# Mutations in a minibinder against RlpA

The target is the bacterial probable endolytic peptidoglycan transglycosylase RlpA.

Target sequence: MIKHASKLLPFLLLALFASGCSSSSSKNPTAATDSYYQTGIASWYGGEYHGQPTASGEIFNKNAMTAAHRDLPFDTWIQVYNLENGYKIRVRINDRGPFVEGRIIDLSERAAEELGMKIAGLAQVGIEIVSGP

Starting binder sequence: SYALLSSYYRKLKFQLGLDEEEKKLYEKAFEKFLEKFKKEHGENPTADQQMKGFLKFAKEFREELKKLKQ

Folding the sequences together gives this model.
């Protein structure tokens, strides 16, 4: 399931049941949940940081598919799953943070839009490592 | 330069959602942290030094806020 704009029901807790859907990616929902490198809260940052250096020395571009993580090496690619809506994206680590308790990743503005969590501001996510630097 | 600390300072300030009194406390706490940090690391701290130092500052400030809300 790459992109699904429209299947939010009040029974989102049952998205697993509705979706005969883990077609191209995960084997089953329990295994995918158990195999995440890390789970927690995602947030995002945007225009006020655009054009400023990140911890890697790269200039932050709010429109690039990048993220901040406390520990993963720079240029690691990860897949981020929005556990609330079923969307997923790939981002490259180029910065450090977040520094708020319970948060595990800060997405670029574009990545937050693609993950369907920009308006809410926060989302429960799982992350998987795709490739190292 | 201390550019990463400045960036992290602004980012965390927004992310914590502080009221006006808490913003004043945050600013004072950061100034105290920065004075100690400059003394410890000198003119050109590494990115890792800035990140780890700020992580410690963020933890300490969160603990300070909890005490005030008791």
């Amino acid at each position: 399931m790459i992109k699904h704009a429209s299947k939010l029901l009040p029974f989102l807790l049952l998205a697993l049941f509705a979706s005969g859907c883990s077609s191209s990616s995960s084997k089953n929902p329990t295994a995918a949940t158990d195999s995440y490198y890390q789970t927690g809260i995602a947030s995002w940052y945007g225009g006020e940081y655009h054009g400023q250096p990140t911890a890697s020395g790269e200039i932050f571009n709010k429109n690039a598919m990048t993220a901040a993580h406390r520990d993963l090496p720079f240029d690691t690619w990860i897949q981020v799953y929005n556990l609330e809506n079923g969307y997923k994206i790939r981002v490259r680590i180029n910065d450090r943070g977040p520094f708020v308790e319970g948060r595990i990743i800060d997405l670029s503005e574009r990545a937050a839009e693609e993950l369907g969590m920009k308006i809410a501001g926060l989302a429960q996510v799982g992350i998987e490592i795709v490739s190292g630097p | 330069s201390y550019a990463l600390l400045s960036s992290y300072y602004r980012k965390l300030k927004f992310q914590l959602g502080l009221d006006e009194e808490e913003k004043k406390l945050y600013e004072k706490a950061f100034e105290k942290f920065l004075e100690k940090f400059k003394k410890e690391h000198g003119e050109n701290p590494t990115a890792d030094q800035q990140m780890k130092g700020f992580l410690k500052f963020a933890k300490e400030f969160r603990e300070e806020l909890k005490k005030l809300k008791q």

Every structure and outcome here is predicted, and none rests on a binding measurement.

## Valine in place of Lys11

Lys11, in the binder's first helix, lies against target Tyr45 and Tyr49 and forms a salt bridge with Asp106. Consider valine here, which tends to worsen predicted binding. No reliable bound arrangement emerges, probably because a short, neutral side chain cannot reach or pair with the aspartate. The starting binder remains the parent, the best design so far.

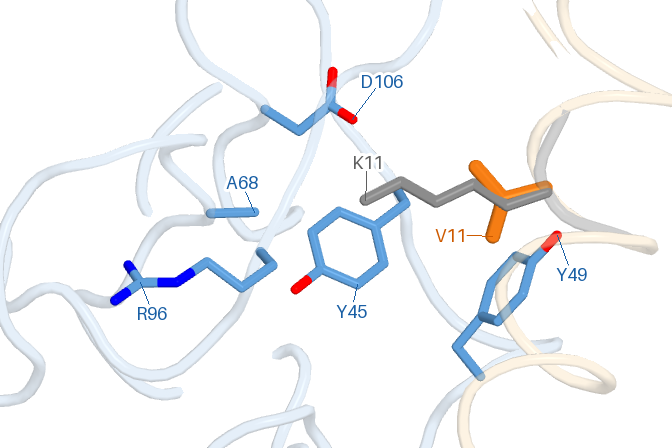
Valine (orange) in place of Lys11 (gray), overlaid on the parent's pose, with target Tyr45, Tyr49 and Asp106 in blue. Here and below, any dashes link polar atoms that lie close in one sampled model; the text goes by what most predictions agree on, which may be fewer bonds.

## Tyrosine in place of His41

His41, in the binder's second helix, has no lasting contact with RlpA. If tyrosine is tested here, it is expected to come out level with the parent. The new ring also stays clear of the target, which likely explains the tie, and histidine is retained.

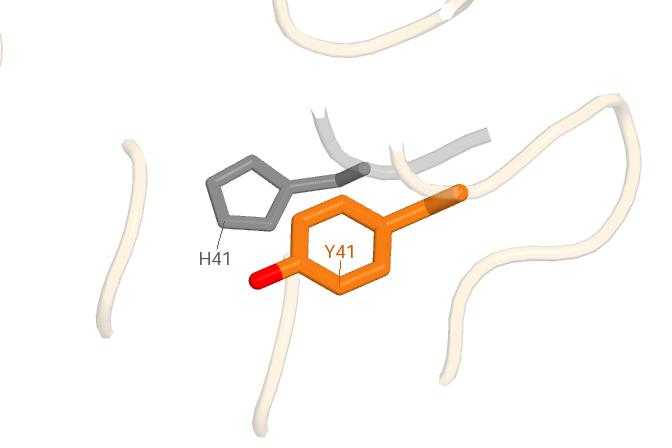
Tyrosine in place of His41, with no target residue near enough to show.

## Valine in place of Leu12

Binder Leu12 rests against target Phe99. Our model estimates that valine here diminishes binding. The design finds no convincing placement, perhaps because valine is too short to meet the ring. Leucine stays.

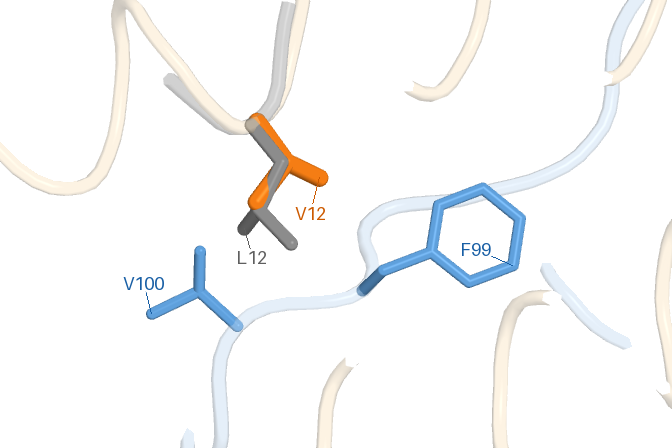
Valine in place of Leu12, with target Phe99 and Val100.

## Arginine in place of Lys11

This mutation keeps the charge of binder Lys11, which touches target Tyr45, Tyr49 and Asp106. Adding arginine should make predicted binding far tighter, and this design becomes the parent.

Arg11 preserves the tyrosine contacts and the Asp106 salt bridge, while adding a salt bridge to target Asp95 and a hydrogen bond to the backbone of Arg96. Its broad guanidinium group can donate hydrogen bonds across a wider span than lysine's amine, which probably suits these separate partners.

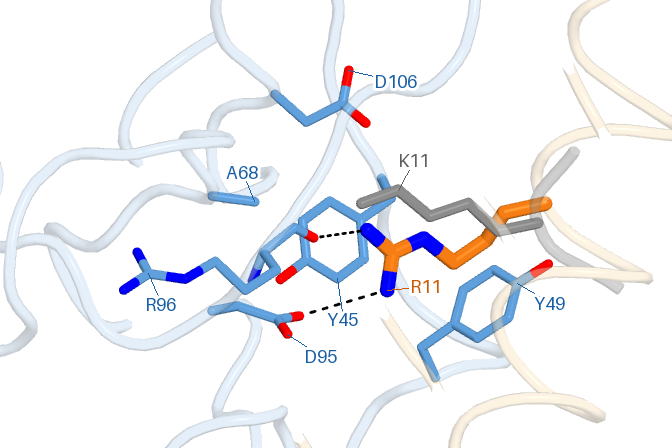
Arginine in place of Lys11, with target Tyr45, Tyr49, Asp95, Arg96 and Asp106.

## Alanine in place of Arg10

Binder Arg10 hydrogen-bonds to target Gln52. Against RlpA, the alanine form is predicted to perform worse than the parent. Ala10 makes a backbone hydrogen bond to target Tyr49, and binder Tyr8 and Arg11 gain hydrogen bonds to Asp95 and Tyr45, respectively. These apparently fail to offset the loss of the long side chain and its Gln52 bond, so Arg10 stays.

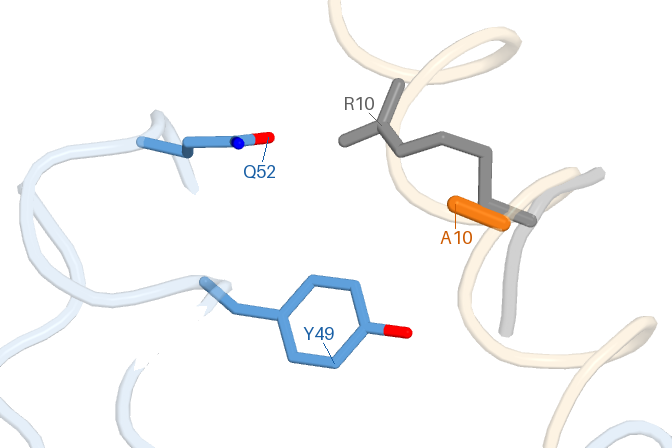
Alanine in place of Arg10, with target Tyr49 and Gln52.

## Methionine in place of Arg11

Binder Arg11 lies against target Tyr45 and Tyr49 and pairs with Asp95 and Asp106. Consider methionine instead, which tends to worsen computed binding greatly. The complex cannot be modelled with confidence. Methionine is long but uncharged, suggesting that this site needs positive charge as well as reach. Arginine is kept.

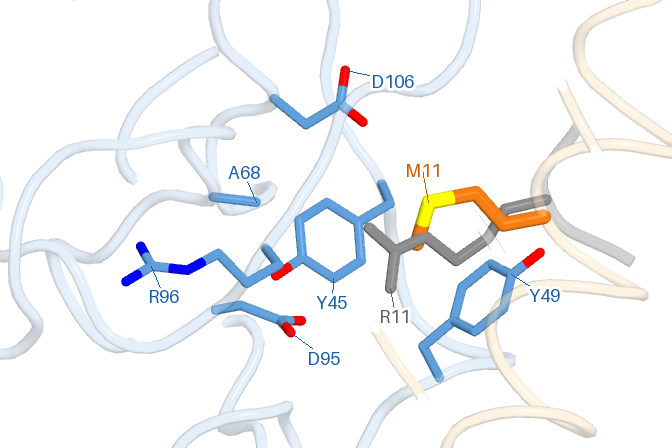
Methionine in place of Arg11, with target Tyr45, Tyr49, Asp95 and Asp106.

## Glutamine in place of Phe54

Phe54, in the binder's third helix, meets target Phe99. If glutamine is tested here, it is expected to fall far behind the parent. Gln54 still touches Phe99, and binder Ala58 now does too, but a polar amide is probably a poor substitute for a broad, nonpolar ring. Phenylalanine remains.

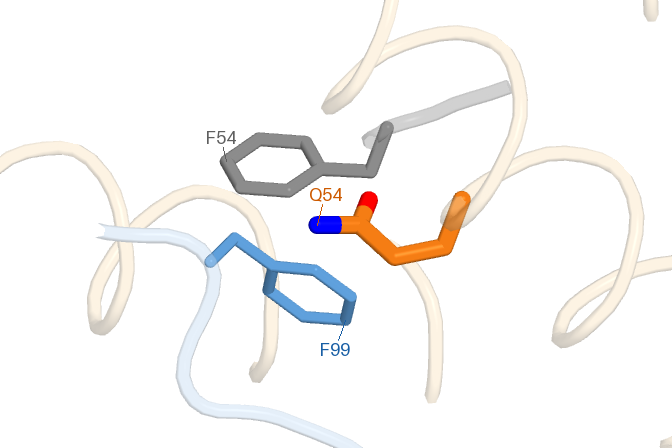
Glutamine in place of Phe54, with target Phe99.

## Threonine in place of Met51

Binder Met51 contacts target Arg96 and Phe99. Our model estimates that threonine here boosts binding greatly, and the mutation is carried forward. Thr51 keeps only the Arg96 contact, so the contacts alone do not explain the gain.

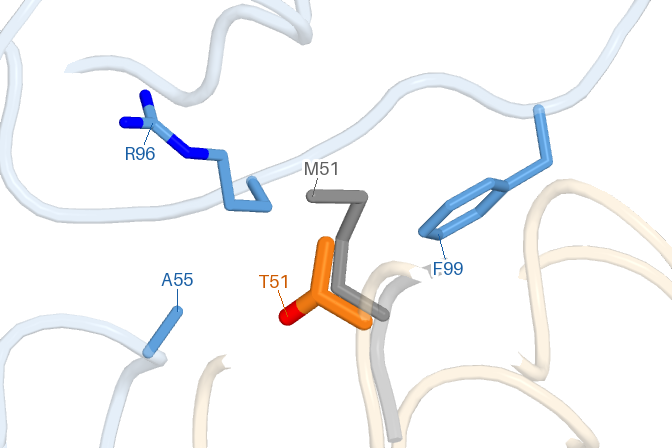
Threonine in place of Met51, with target Ala55, Arg96 and Phe99.

## Proline in place of Arg62

Arg62, late in the binder's third helix, forms a salt bridge with target Glu101. Adding proline here should leave predicted binding about the same. Pro62 makes no persistent target contact, while binder Ala58 meets Phe99. The salt bridge seems dispensable, and even proline's tendency to disrupt helices carries no evident net cost. The parent is unchanged.

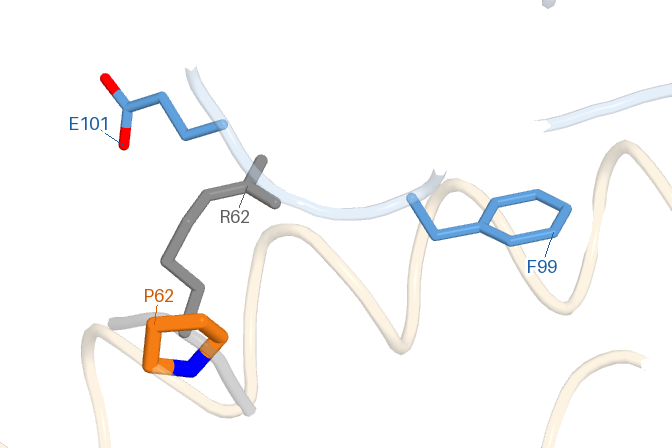
Proline in place of Arg62, with target Phe99 and Glu101.

## Glutamine in place of Tyr8

Binder Tyr8 leans on target Arg96 and Phe99. The glutamine form is predicted to perform worse than the parent. Gln8 retains Phe99 but loses Arg96, suggesting that the wide aromatic ring helps cover both. Tyrosine stays.

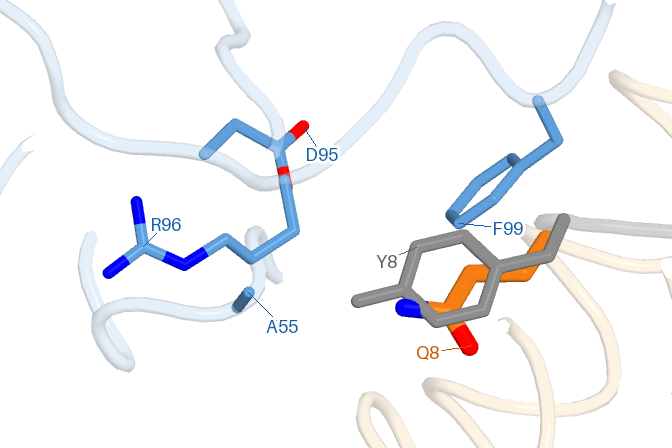
Glutamine in place of Tyr8, with target Asp95, Arg96 and Phe99.

## Glutamate in place of Gln15

Binder Gln15 touches target Val100 and Arg103 and hydrogen-bonds to Asp106. Consider the similarly shaped glutamate, which tends to weaken modelled binding.

Glu15 keeps Val100 and bonds to the Phe99 backbone, but it loses Arg103 and sets a negative charge beside Asp106. Nearby contacts also shift: binder Leu16 replaces Leu12 against Val100, and Arg11 loses its backbone hydrogen bond to Tyr49. Trading a hydrogen bond with Asp106 for repulsion is the likely cause. Glutamine is retained.

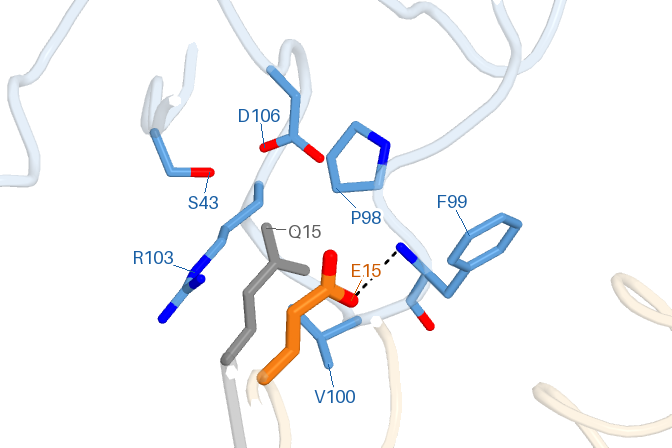
Glutamate in place of Gln15, with target Phe99, Val100, Arg103 and Asp106.

## Glutamate in place of Leu55

Binder Leu55 sits against target Arg70 and Phe99. If glutamate is tested here, it is expected to come out ahead, so this design becomes the parent. Glu55 keeps only the Phe99 contact, and binder Arg62 loses its salt bridge to Glu101. A negative charge may suit the neighborhood of Arg70, but no salt bridge to it appears, leaving the reason uncertain.

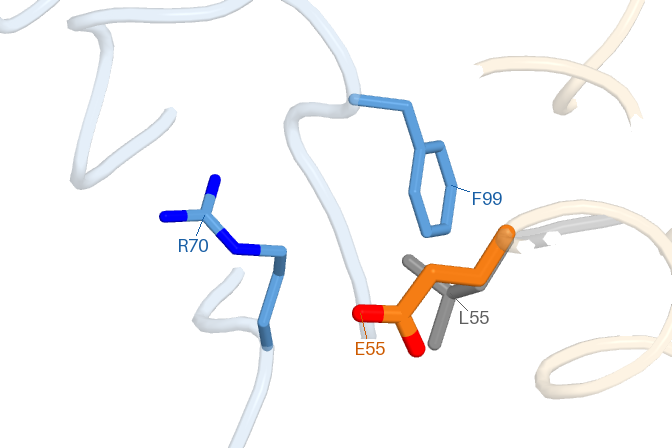
Glutamate in place of Leu55, with target Arg70 and Phe99.

## Phenylalanine in place of Thr51

Binder Thr51 touches target Arg96. Our model estimates that phenylalanine here hardly changes binding, and threonine stays.

Phe51 reaches target Arg70, Arg96 and Phe99. Among other shifts, binder Arg11 regains an Asp106 salt bridge absent from the parent, while Gln15 stops resting against Arg103. Since both a small and a large residue serve here, the earlier gain over methionine is unlikely to reflect size alone. Both are less flexible than methionine, which may matter.

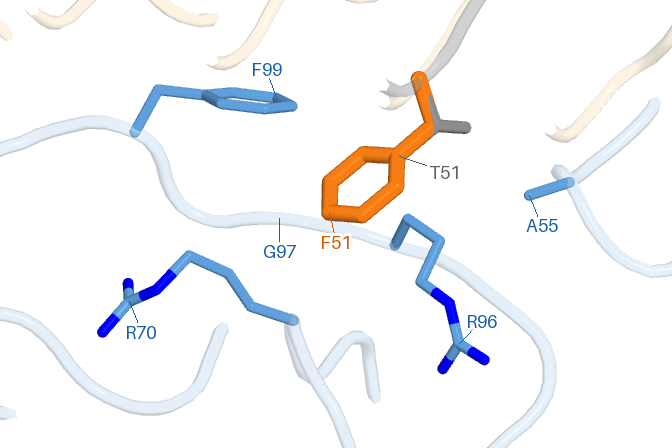
Phenylalanine in place of Thr51, with target Arg70, Arg96 and Phe99.

## Glycine in place of Ala47

Ala47, in the binder's third helix, only grazes target Ala55. Putting glycine here should make predicted binding little different. Gly47 has no regular target contact, binder Arg10 loses a salt bridge to Glu48, and binder Ala58 meets Phe99. The methyl group appears to contribute little, and the parent stands.

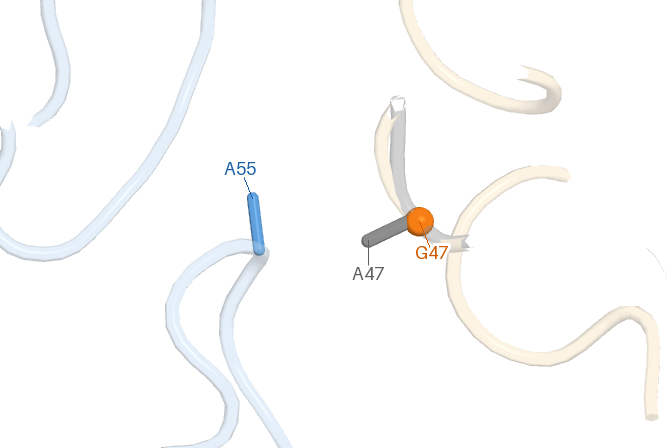
Glycine in place of Ala47, with target Ala55.

## Phenylalanine in place of Leu12

In the parent, Leu12 lies against target Phe99 and Val100. The phenylalanine form is predicted to perform on a par with it. Phe12 keeps both partners, while binder Leu16 and Ala58 pick up Val100 and Phe99, respectively. Taken with the valine design, this suggests that the position needs hydrophobic reach but gains nothing from extra bulk. Leucine remains.

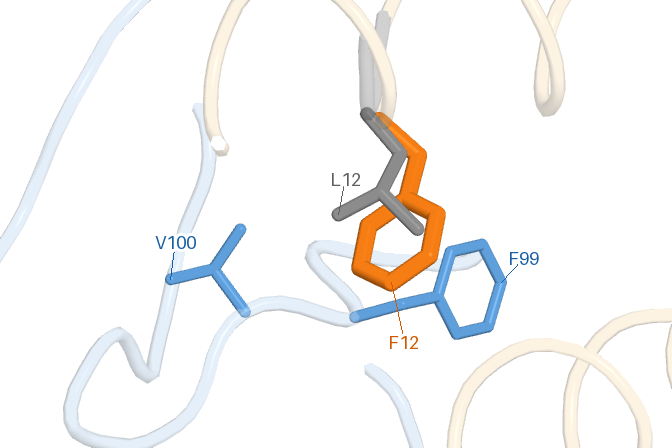
Phenylalanine in place of Leu12, with target Phe99 and Val100.

## Glutamine in place of Ser7

Binder Ser7 just brushes target Tyr49. Consider glutamine here, which tends to leave computed binding alone. Gln7 settles against Tyr49 and hydrogen-bonds to the backbone of target Pro53. Binder Arg11 regains its Asp106 salt bridge, but Arg10 no longer rests on Tyr49. Gains and losses may cancel, and serine is kept.

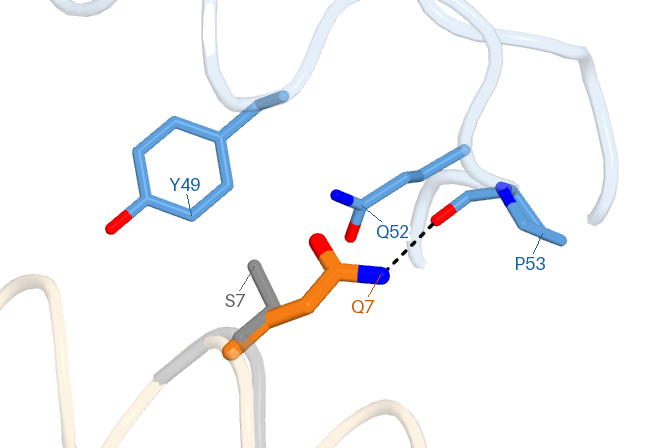
Glutamine in place of Ser7, with target Tyr49, Gln52 and Pro53.

## What the predictions favor against RlpA

The best design carries arginine in place of Lys11, threonine in place of Met51 and glutamate in place of Leu55. Its interface is modelled with confidence, and it is predicted to bind far better than the starting binder.

Final sequence: SYALLSSYYRRLKFQLGLDEEEKKLYEKAFEKFLEKFKKEHGENPTADQQTKGFEKFAKEFREELKKLKQ

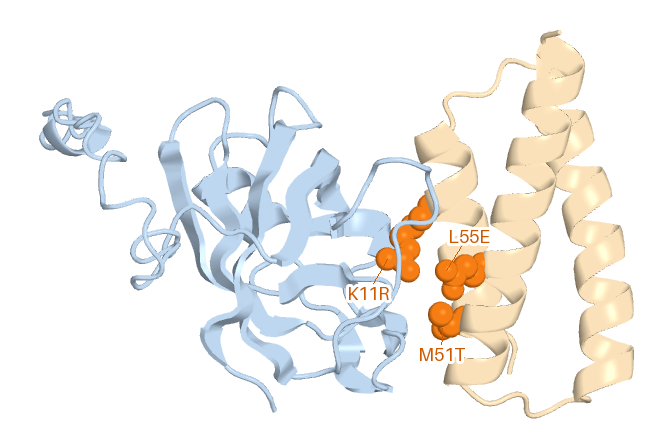
The final complex, with RlpA in pale blue, the binder in pale orange and the mutated side chains as orange spheres.

The predictions favor arginine at binder position 11, where it lies against target Tyr45 and Tyr49 and pairs with Asp95 and, less consistently, Asp106. Nearby, they prefer arginine at position 10, facing Gln52, and neutral glutamine at 15, beside Asp106.

Around target Phe99, they favor aromatic rings at binder positions 8 and 54, and leucine or phenylalanine at 12. Threonine or phenylalanine at 51 and glutamate at 55 are also preferred, for less certain reasons. Positions 7, 41, 47 and 62 appear indifferent to the mutations tried.

The changes to avoid, on these predictions, are removing the positive charge at 11, shortening the side chain at 10 or 12, exchanging the ring at 8 or 54 for an amide, and placing an acid at 15 next to target Asp106.